# A nanobody against the aromatic face of a DUF1330 protein

The surface covered by this nanobody was a largely helical patch on a DUF1330 domain-containing protein from Alphaproteobacteria. It was rich in tyrosine, histidine and tryptophan, with a strand along one edge.

Target sequence: MFHMLTCFDLKPGTEIGAFRSSYSDFVKYMQSINLVEGTGPIGERQSDTAMDTDGERDHSFFVIMSFKDRAQVDEAVALLYAHDGPSEVAHKAVYWKVENPVFICWQDLD

Starting nanobody: EVQLVESGGGLVQAGGSLRLSCVASGITISNDWIAWYRQPPGNERDWVATIFKDKTLSADSVKGRFTVSRDNAKNTLYLQMNSLEPEDTATYYCWDYDNDIWGQGTLVTVSS

The predicted pose of the binder on its target:
Amino acid sequence: MFHMLTCFDLKPGTEIGAFRSSYSDFVKYMQSINLVEGTGPIGERQSDTAMDTDGERDHSFFVIMSFKDRAQVDEAVALLYAHDGPSEVAHKAVYWKVENPVFICWQDLD
Amino acid sequence: EVQLVESGGGLVQAGGSLRLSCVASGITISNDWIAWYRQPPGNERDWVATIFKDKTLSADSVKGRFTVSRDNAKNTLYLQMNSLEPEDTATYYCWDYDNDIWGQGTLVTVSS
């Protein structure tokens, strides 16, 4: 499988519950068109644990989206970059709630 | 006063080149999700190319001929258009998706 970690903050005035609702709608839509396999839970950073060692990022929230393979993720990105079709409303509802997103991608090793 | 202003359009012969600029004021567009669109005469607005951070993607119809880039120091988005064809005749717009702002457009006319 292919995975994308999103590290993000919320724009001022945005509640995490509103983001969760929009994110769920976006993932469900993308699953319905076979462009996302699934998602992990939305997490909140725990920067005060000894194992949180990253000094470069200060994002508050994290989520992992998963795809069947590289081809599925490339098709999903092409759709979103083109702002084409019915996905734009769902994506806008997520993207306009986040601030300073960072994306880290990897594929499962055998 | 938040605005995007396109420039660099004009009349050019087929096979020629143009560079369009989109200058932002009132906002900083570094790292924004920004796209070029074009509207041929009497037709709908079509996506041309997108830049998000340092990643770019272009429509198949312009791939290899058009290059989108950004100069963060000048708060400016560019579209380098090479090997122009009459079918590229359109008004070209920049759109900042982060802020939902469109520019006024700049007309490109490609003559045969």
């Amino acid at each position: 499988m292919f995975h994308m970690l999103t590290c993000f903050d919320l724009k001022p005035g945005t509640e995490i519950g509103a983001f969760r609702s929009s994110y769920s709608d976006f993932v469900k839509y993308m699953q319905s068109i076979n462009l996302v396999e699934g998602t992990g839970p939305i997490g909140e950073r725990q920067s005060d644990t000894a194992m949180d060692t990253d000094g470069e990022r200060d994002h508050s929230f994290f989520v992992i989206m998963s795809f069947k393979d590289r081809a599925q993720v490339d098709e999903a990105v092409a759709l979103l970059y083109a702002h084409d079709g019915p996905s734009e409303v769902a994506h806008k509802a997520v993207y306009w709630k986040v601030e300073n997103p960072v994306f880290i991608c990897w594929q499962d090793l055998d | 006063e938040v605005q995007l202003v396109e420039s660099g359009g004009g009349l050019v012969q087929a096979g020629g080149s143009l560079r369009l600029s989109c200058v932002a004021s009132g906002i900083t567009i570094s790292n924004d999700w920004i796209a070029w669109y074009r509207q041929p005469p009497g037709n709908e607005r079509d996506w041309v190319a997108t830049i998000f951070k340092d990643k770019t993607l272009s429509a198949d119809s312009v791939k290899g001929r058009f290059t989108v880039s950004r100069d963060n120091a000048k708060n400016t988005l560019y579209l380098q258009m090479n090997s122009l064809e009459p079918e590229d005749t359109a008004t070209y717009y920049c759109w900042d998706y982060d802020n939902d702002i469109w520019g006024q457009g700049t007309l490109v006319t490609v003559s045969s």

All structures and changes in binding were computed, and none was checked by measurement. Residues are numbered sequentially along each chain, not by an antibody scheme. Each mutant was built on the best design so far, the current lead, and compared with it.

## The contacts around target Y81

My read on T50S with K53I, both in CDR2, was a probable gain in predicted affinity. Binder T50 had rested against target Y81 and hydrogen-bonded to its backbone, and serine kept only the packing. Binder K53 had bonded to the backbone of target P101, which isoleucine merely grazed. These thinner contacts did not explain the gain, and neither mutation could be credited alone. The pair became the current lead.

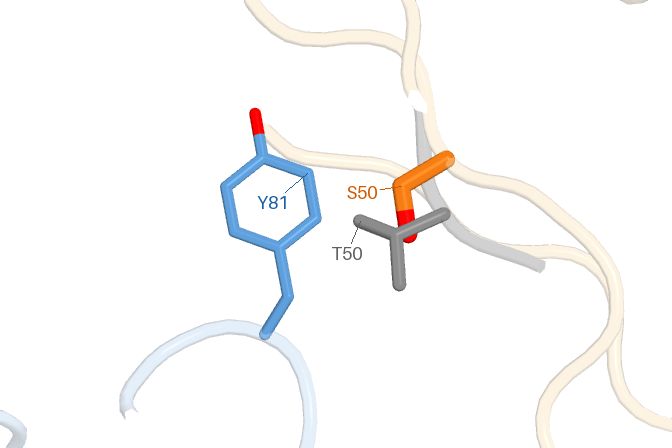
T50S beside target Y81, with the old side chain in gray, the new one in orange and target residues in blue. Here and below, any dashes link polar atoms that lie close in one sampled model; the discussion ignores those that don't recur across predictions.

With W33K in CDR1, predicted affinity fell far below that of the current lead. The tryptophan had lain against target L80, Y81, H83, H91 and Y95, and the lysine mutant had no reliable binding pose. A thin, charged chain probably could not replace a broad ring in this aromatic cluster.

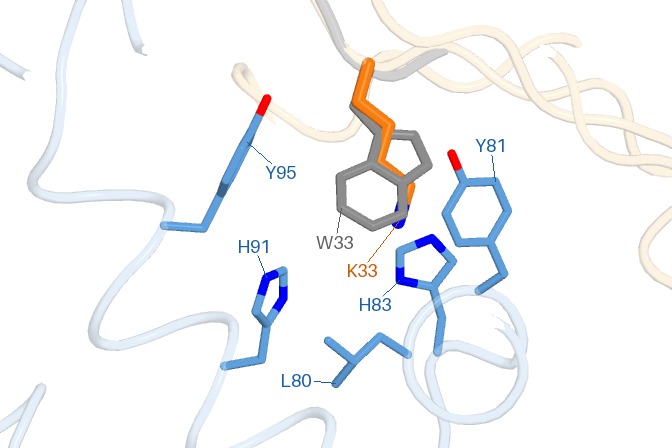
W33K laid onto the earlier design's pose, with target L80, Y81, H83, H91 and Y95.

The CDR2 pair F52K and L57I was predicted to underperform the current lead by a wide margin. Binder F52 had packed against target Y95 and F103, and binder L57 against Y81, but the mutant could not be placed with confidence. Trading a ring for a charge was a plausible cause, though L57I may have contributed.

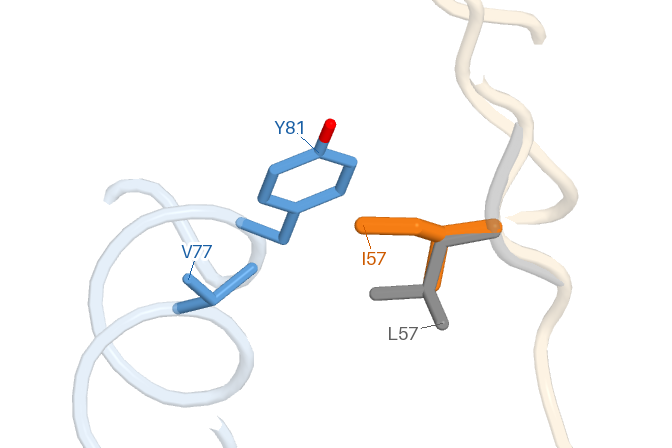
L57I laid onto the earlier design's pose, near target V77 and Y81.

## The helix carrying target H91 and Y95

Compared with the current lead, the binder carrying Y97R in CDR3 showed a loss of modelled affinity. The tyrosine had contacted target H83, E88, H91 and Y95, with hydrogen bonds to E88 and H91 and a backbone bond to W96. Arginine kept only the packing on Y95, and binder W33 lost touch with target H91 and Y95. The long cation may have unsettled its neighbors, at a cost that new contacts from binder W47 and L57 did not repay.

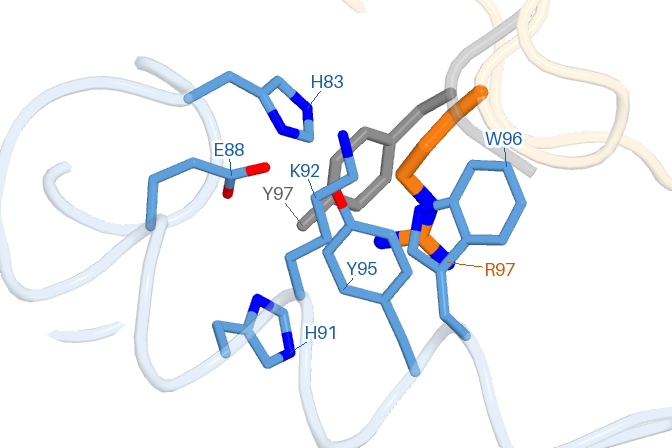
Y97R among target H83, E88, H91, K92, Y95 and W96.

## CDR2 along target Y81 and F103

The predicted effect of T56S with L57I was a reduction in binding. Binder T56 had made no steady contact, and serine only brushed target Y81. Isoleucine leaned on Y81 as leucine had, so the contacts left the loss unexplained.

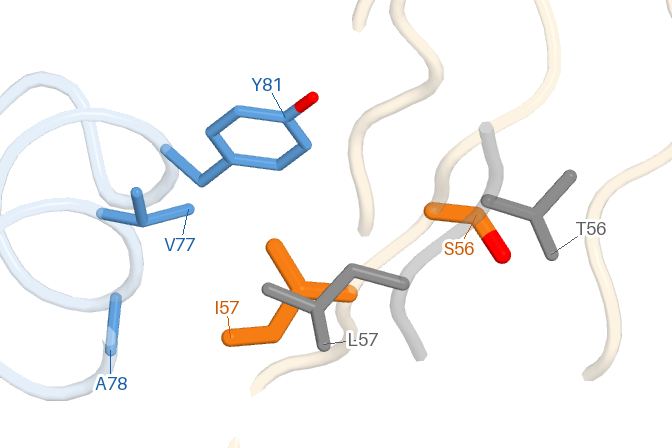
T56S and L57I near target V77, A78 and Y81.

All told, the mutant with S50T and F52W was expected to bind more weakly. Threonine packed on target Y81 as serine had. Tryptophan kept the phenylalanine's contacts with target Y95 and F103, reached Y81 and hydrogen-bonded to Y95. Elsewhere, binder Y97 exchanged its bond to target E88 for one to the K92 backbone, and binder W47 gained contacts. The added contacts thus gave no guide to the outcome.

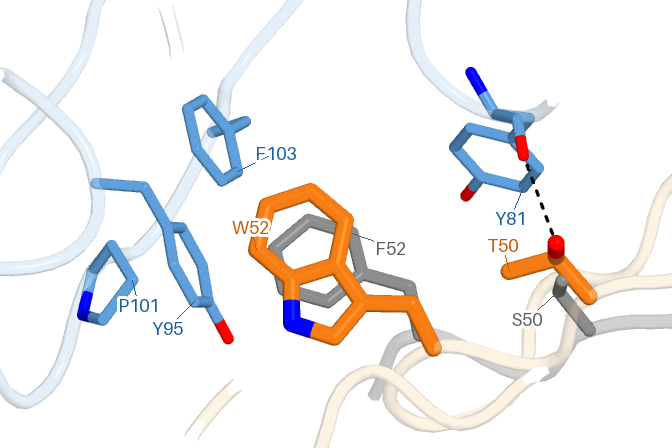
S50T and F52W with target Y81, Y95, P101 and F103.

My read on L57W was a large loss in computed affinity. Leucine had sat against target Y81, whereas the tryptophan mutant found no dependable pose. The bulky ring probably crowded this part of the helix.

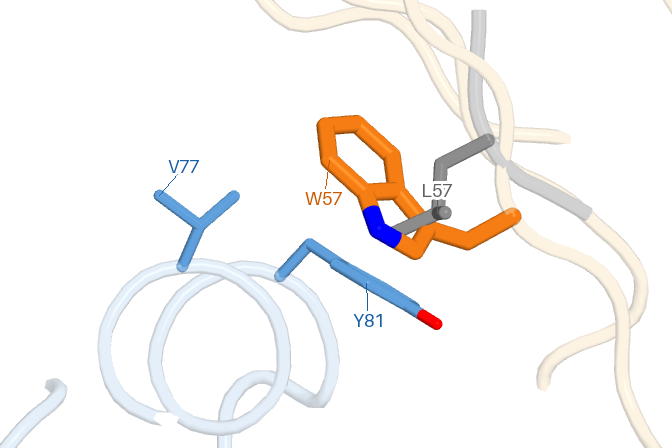
L57W beside target V77 and Y81.

## CDR3 and CDR1 around target H83, Y95 and W96

D98E in CDR3 left predicted affinity sharply diminished. The aspartate had packed against target Y95 and hydrogen-bonded to it, and with glutamate no convincing complex emerged. The extra methylene may have pushed the charge into a poor position near the target's rings.

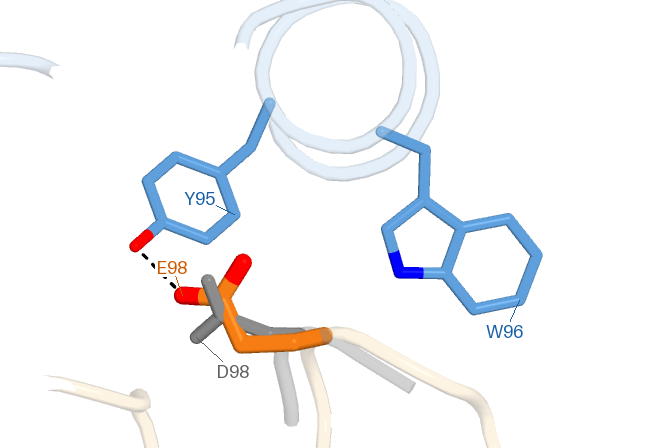
D98E beside target Y95 and W96.

Y97H ranked far behind the current lead in predicted binding. The tyrosine's contacts with target H83, E88, H91, Y95 and W96 gave way to an uncertain pose. Histidine may have kept the steric demands of a ring without reaching the hydroxyl's partners.

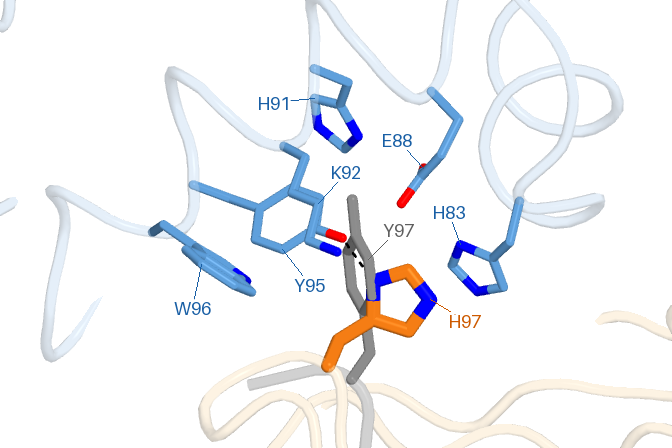
Y97H among target H83, E88, H91, K92, Y95 and W96.

Against the current lead, W33I showed a large loss of modelled affinity. The mutant had no trustworthy pose where tryptophan had spanned target L80, Y81, H83, H91 and Y95. Since isoleucine fared as badly as lysine, the position seemed to need a broad, flat surface as well as hydrophobicity.

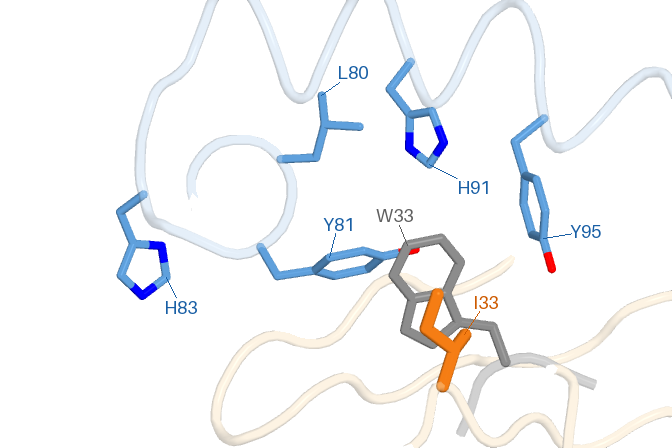
W33I with target L80, Y81, H83, H91 and Y95.

The computed effect of I34M with Y97S was an improvement, and both were carried forward. Binder position 34, in CDR1, made no steady contact before or after. Serine gave up the tyrosine's contacts with target H83, E88 and H91, but kept the Y95 packing and the backbone bond to W96. It also hydrogen-bonded to target Y95, which binder D98 ceased to do, while binder W47 and S50 gained bonds to the target's Y81 backbone. A small residue may have let the nanobody seat better than the larger ones did, though an internal effect of I34M could not be excluded.

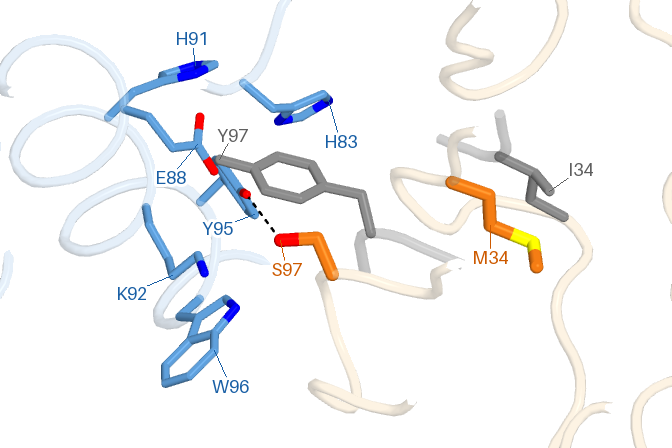
I34M and Y97S, with target H83, E88, H91, K92, Y95 and W96.

Overall, the W95Y mutant in CDR3 was predicted to bind about as well as the current lead. The binder's tryptophan had packed on target H83, and the tyrosine instead hydrogen-bonded to target K92. Binder Y37 gained a bond to the target's H83 backbone, and binder S97 one to target E88. Polar contacts apparently offset the lost packing, and the lead kept its tryptophan.

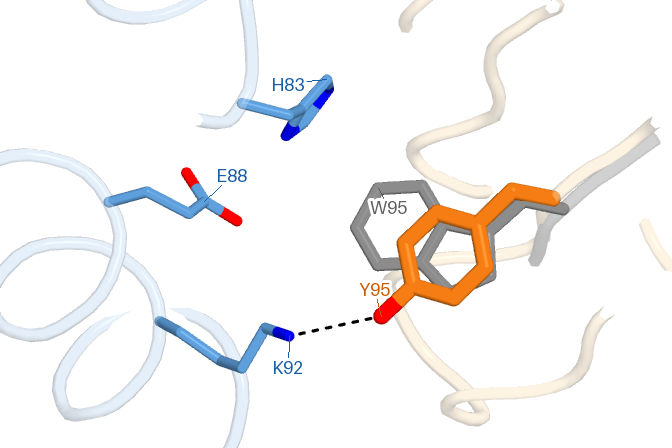
Binder mutation W95Y near target H83, E88 and K92.

## The flanks at target Y81 and W96

My read on L57V was a likely gain in predicted affinity, and it joined the current lead. By then binder L57 touched target V77, A78 and Y81, whereas valine touched only Y81. The shorter side chain may have eased a tight fit. Branching near the backbone was a less likely explanation, since isoleucine shares it and had appeared only in weaker double mutants.

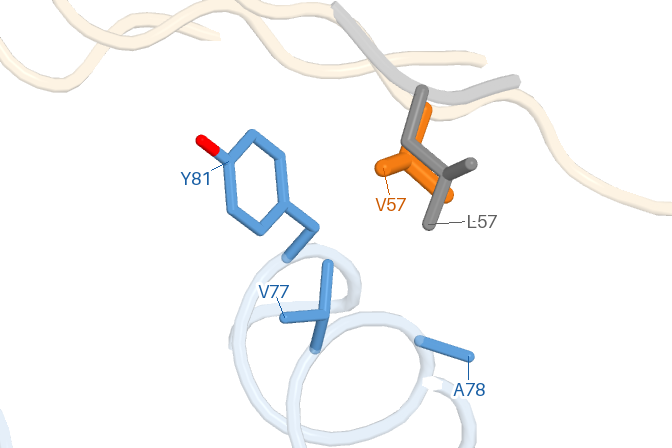
L57V beside target V77, A78 and Y81.

With T56Q, predicted affinity stayed about level with the current lead. Threonine and glutamine each only skimmed target Y81, suggesting a peripheral position. Binder D100 lost its packing on target W96 at no evident cost, and the mutation was not kept.

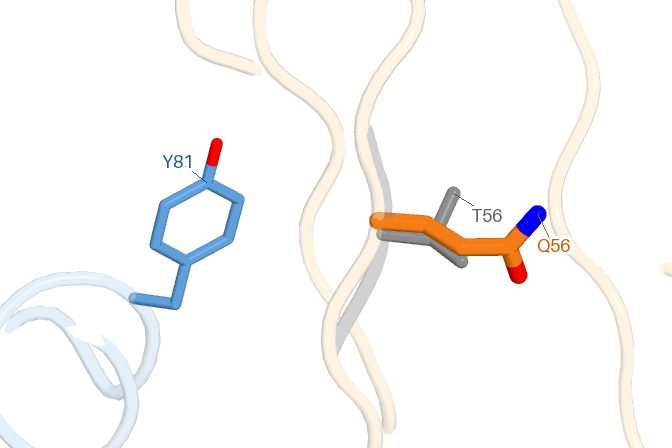
T56Q beside target Y81.

W33K with F52W was predicted to fall far short of the current lead. Binder W33 had covered target Y81, H83, H91 and Y95, and binder F52 had met Y81 and F103, but the mutant had no credible pose. W33K had done similar damage alone, so the larger ring at 52 apparently offered no rescue.

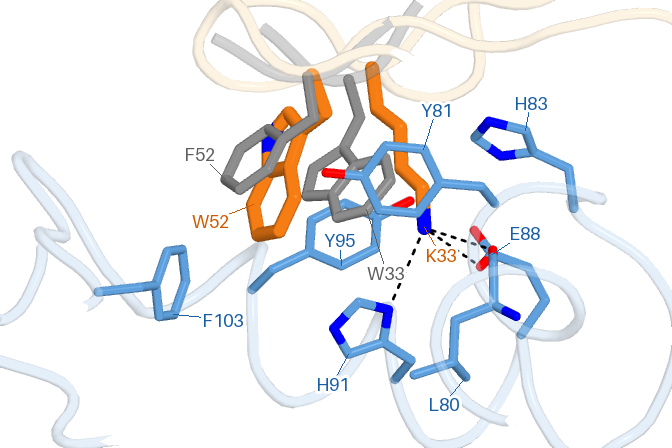
W33K and F52W with target L80, Y81, H83, E88, H91, Y95 and F103.

Relative to the current lead, the binder carrying D98M showed a gain in modelled affinity and became the new lead. The aspartate had been left with only glancing contacts to target K11, Y95 and W96, while methionine packed against Y95 and W96. A flexible, uncharged chain probably suited those rings better than a carboxylate, consistent with the earlier glutamate result.

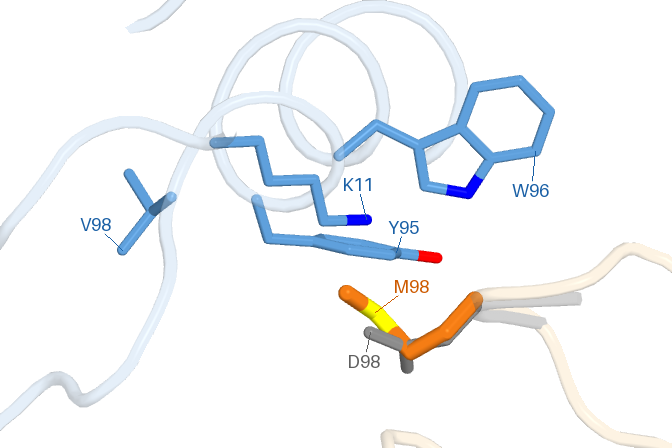
D98M with target K11, Y95, W96 and V98.

The predicted effect of V57F was a reduction in binding, so valine stayed. Phenylalanine kept the contact with target Y81 and added one with A78. As with tryptophan, the extra bulk probably cost more than it contributed.

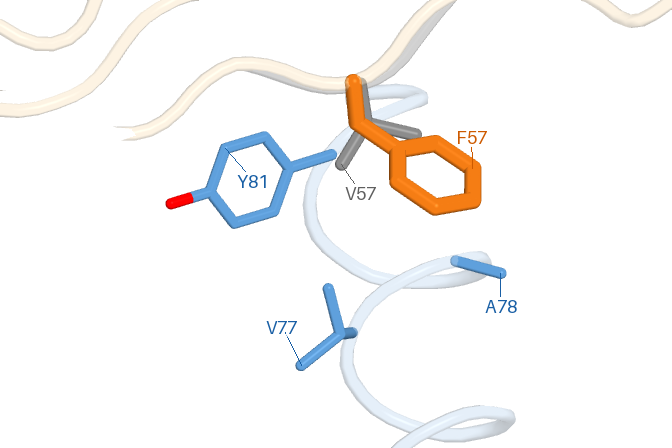
V57F beside target V77, A78 and Y81.

## The assembled interface

The best design carried I34M, T50S, K53I, L57V, Y97S and D98M. It had a confidently modelled interface and was predicted to bind far better than the starting nanobody.

Final nanobody: EVQLVESGGGLVQAGGSLRLSCVASGITISNDWMAWYRQPPGNERDWVASIFIDKTVSADSVKGRFTVSRDNAKNTLYLQMNSLEPEDTATYYCWDSMNDIWGQGTLVTVSS

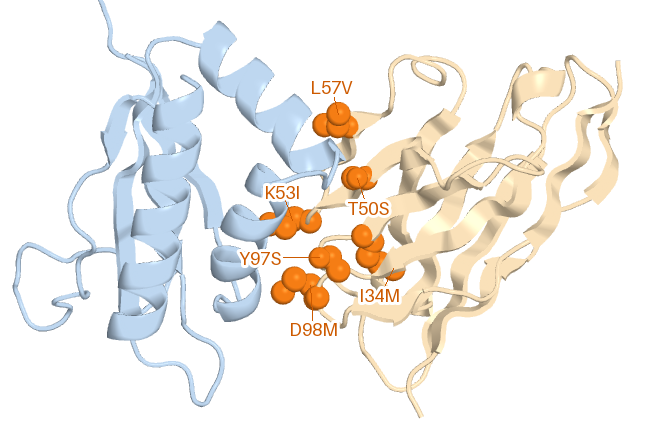
The final complex, with the target in pale blue, the binder in pale orange and side chains that differ from the start as orange spheres.

## What the predictions favor

The predictions favored broad ring contact at the center of the site, where binder W33 spanned target Y81, H83, H91 and Y95. Target Y81 was also surrounded by binder W47, S50, F52, K55 and V57, with W47 and S50 hydrogen-bonding to its backbone. Valine was the preferred residue at 57, and the nonpolar binder residues F52 and I53 covered target F103.

Around target Y95 and W96, the favored combination was a small hydrogen-bonding serine at binder 97 and a flexible, nonpolar methionine at 98. Binder D100 formed a salt bridge with target K92. Binder 95 tolerated tryptophan or tyrosine, and 56 tolerated threonine or glutamine. S50, I53, M34 and S97 entered in pairs, so their individual value remains uncertain.

The predictions argued against replacing W33, and against large rings at 57, arginine or histidine at 97, and glutamate at 98. Replacements for F52 also fared poorly, though always alongside another mutation. Contact alone was a poor guide, since smaller side chains that touched less of the target sometimes gave better predicted binding.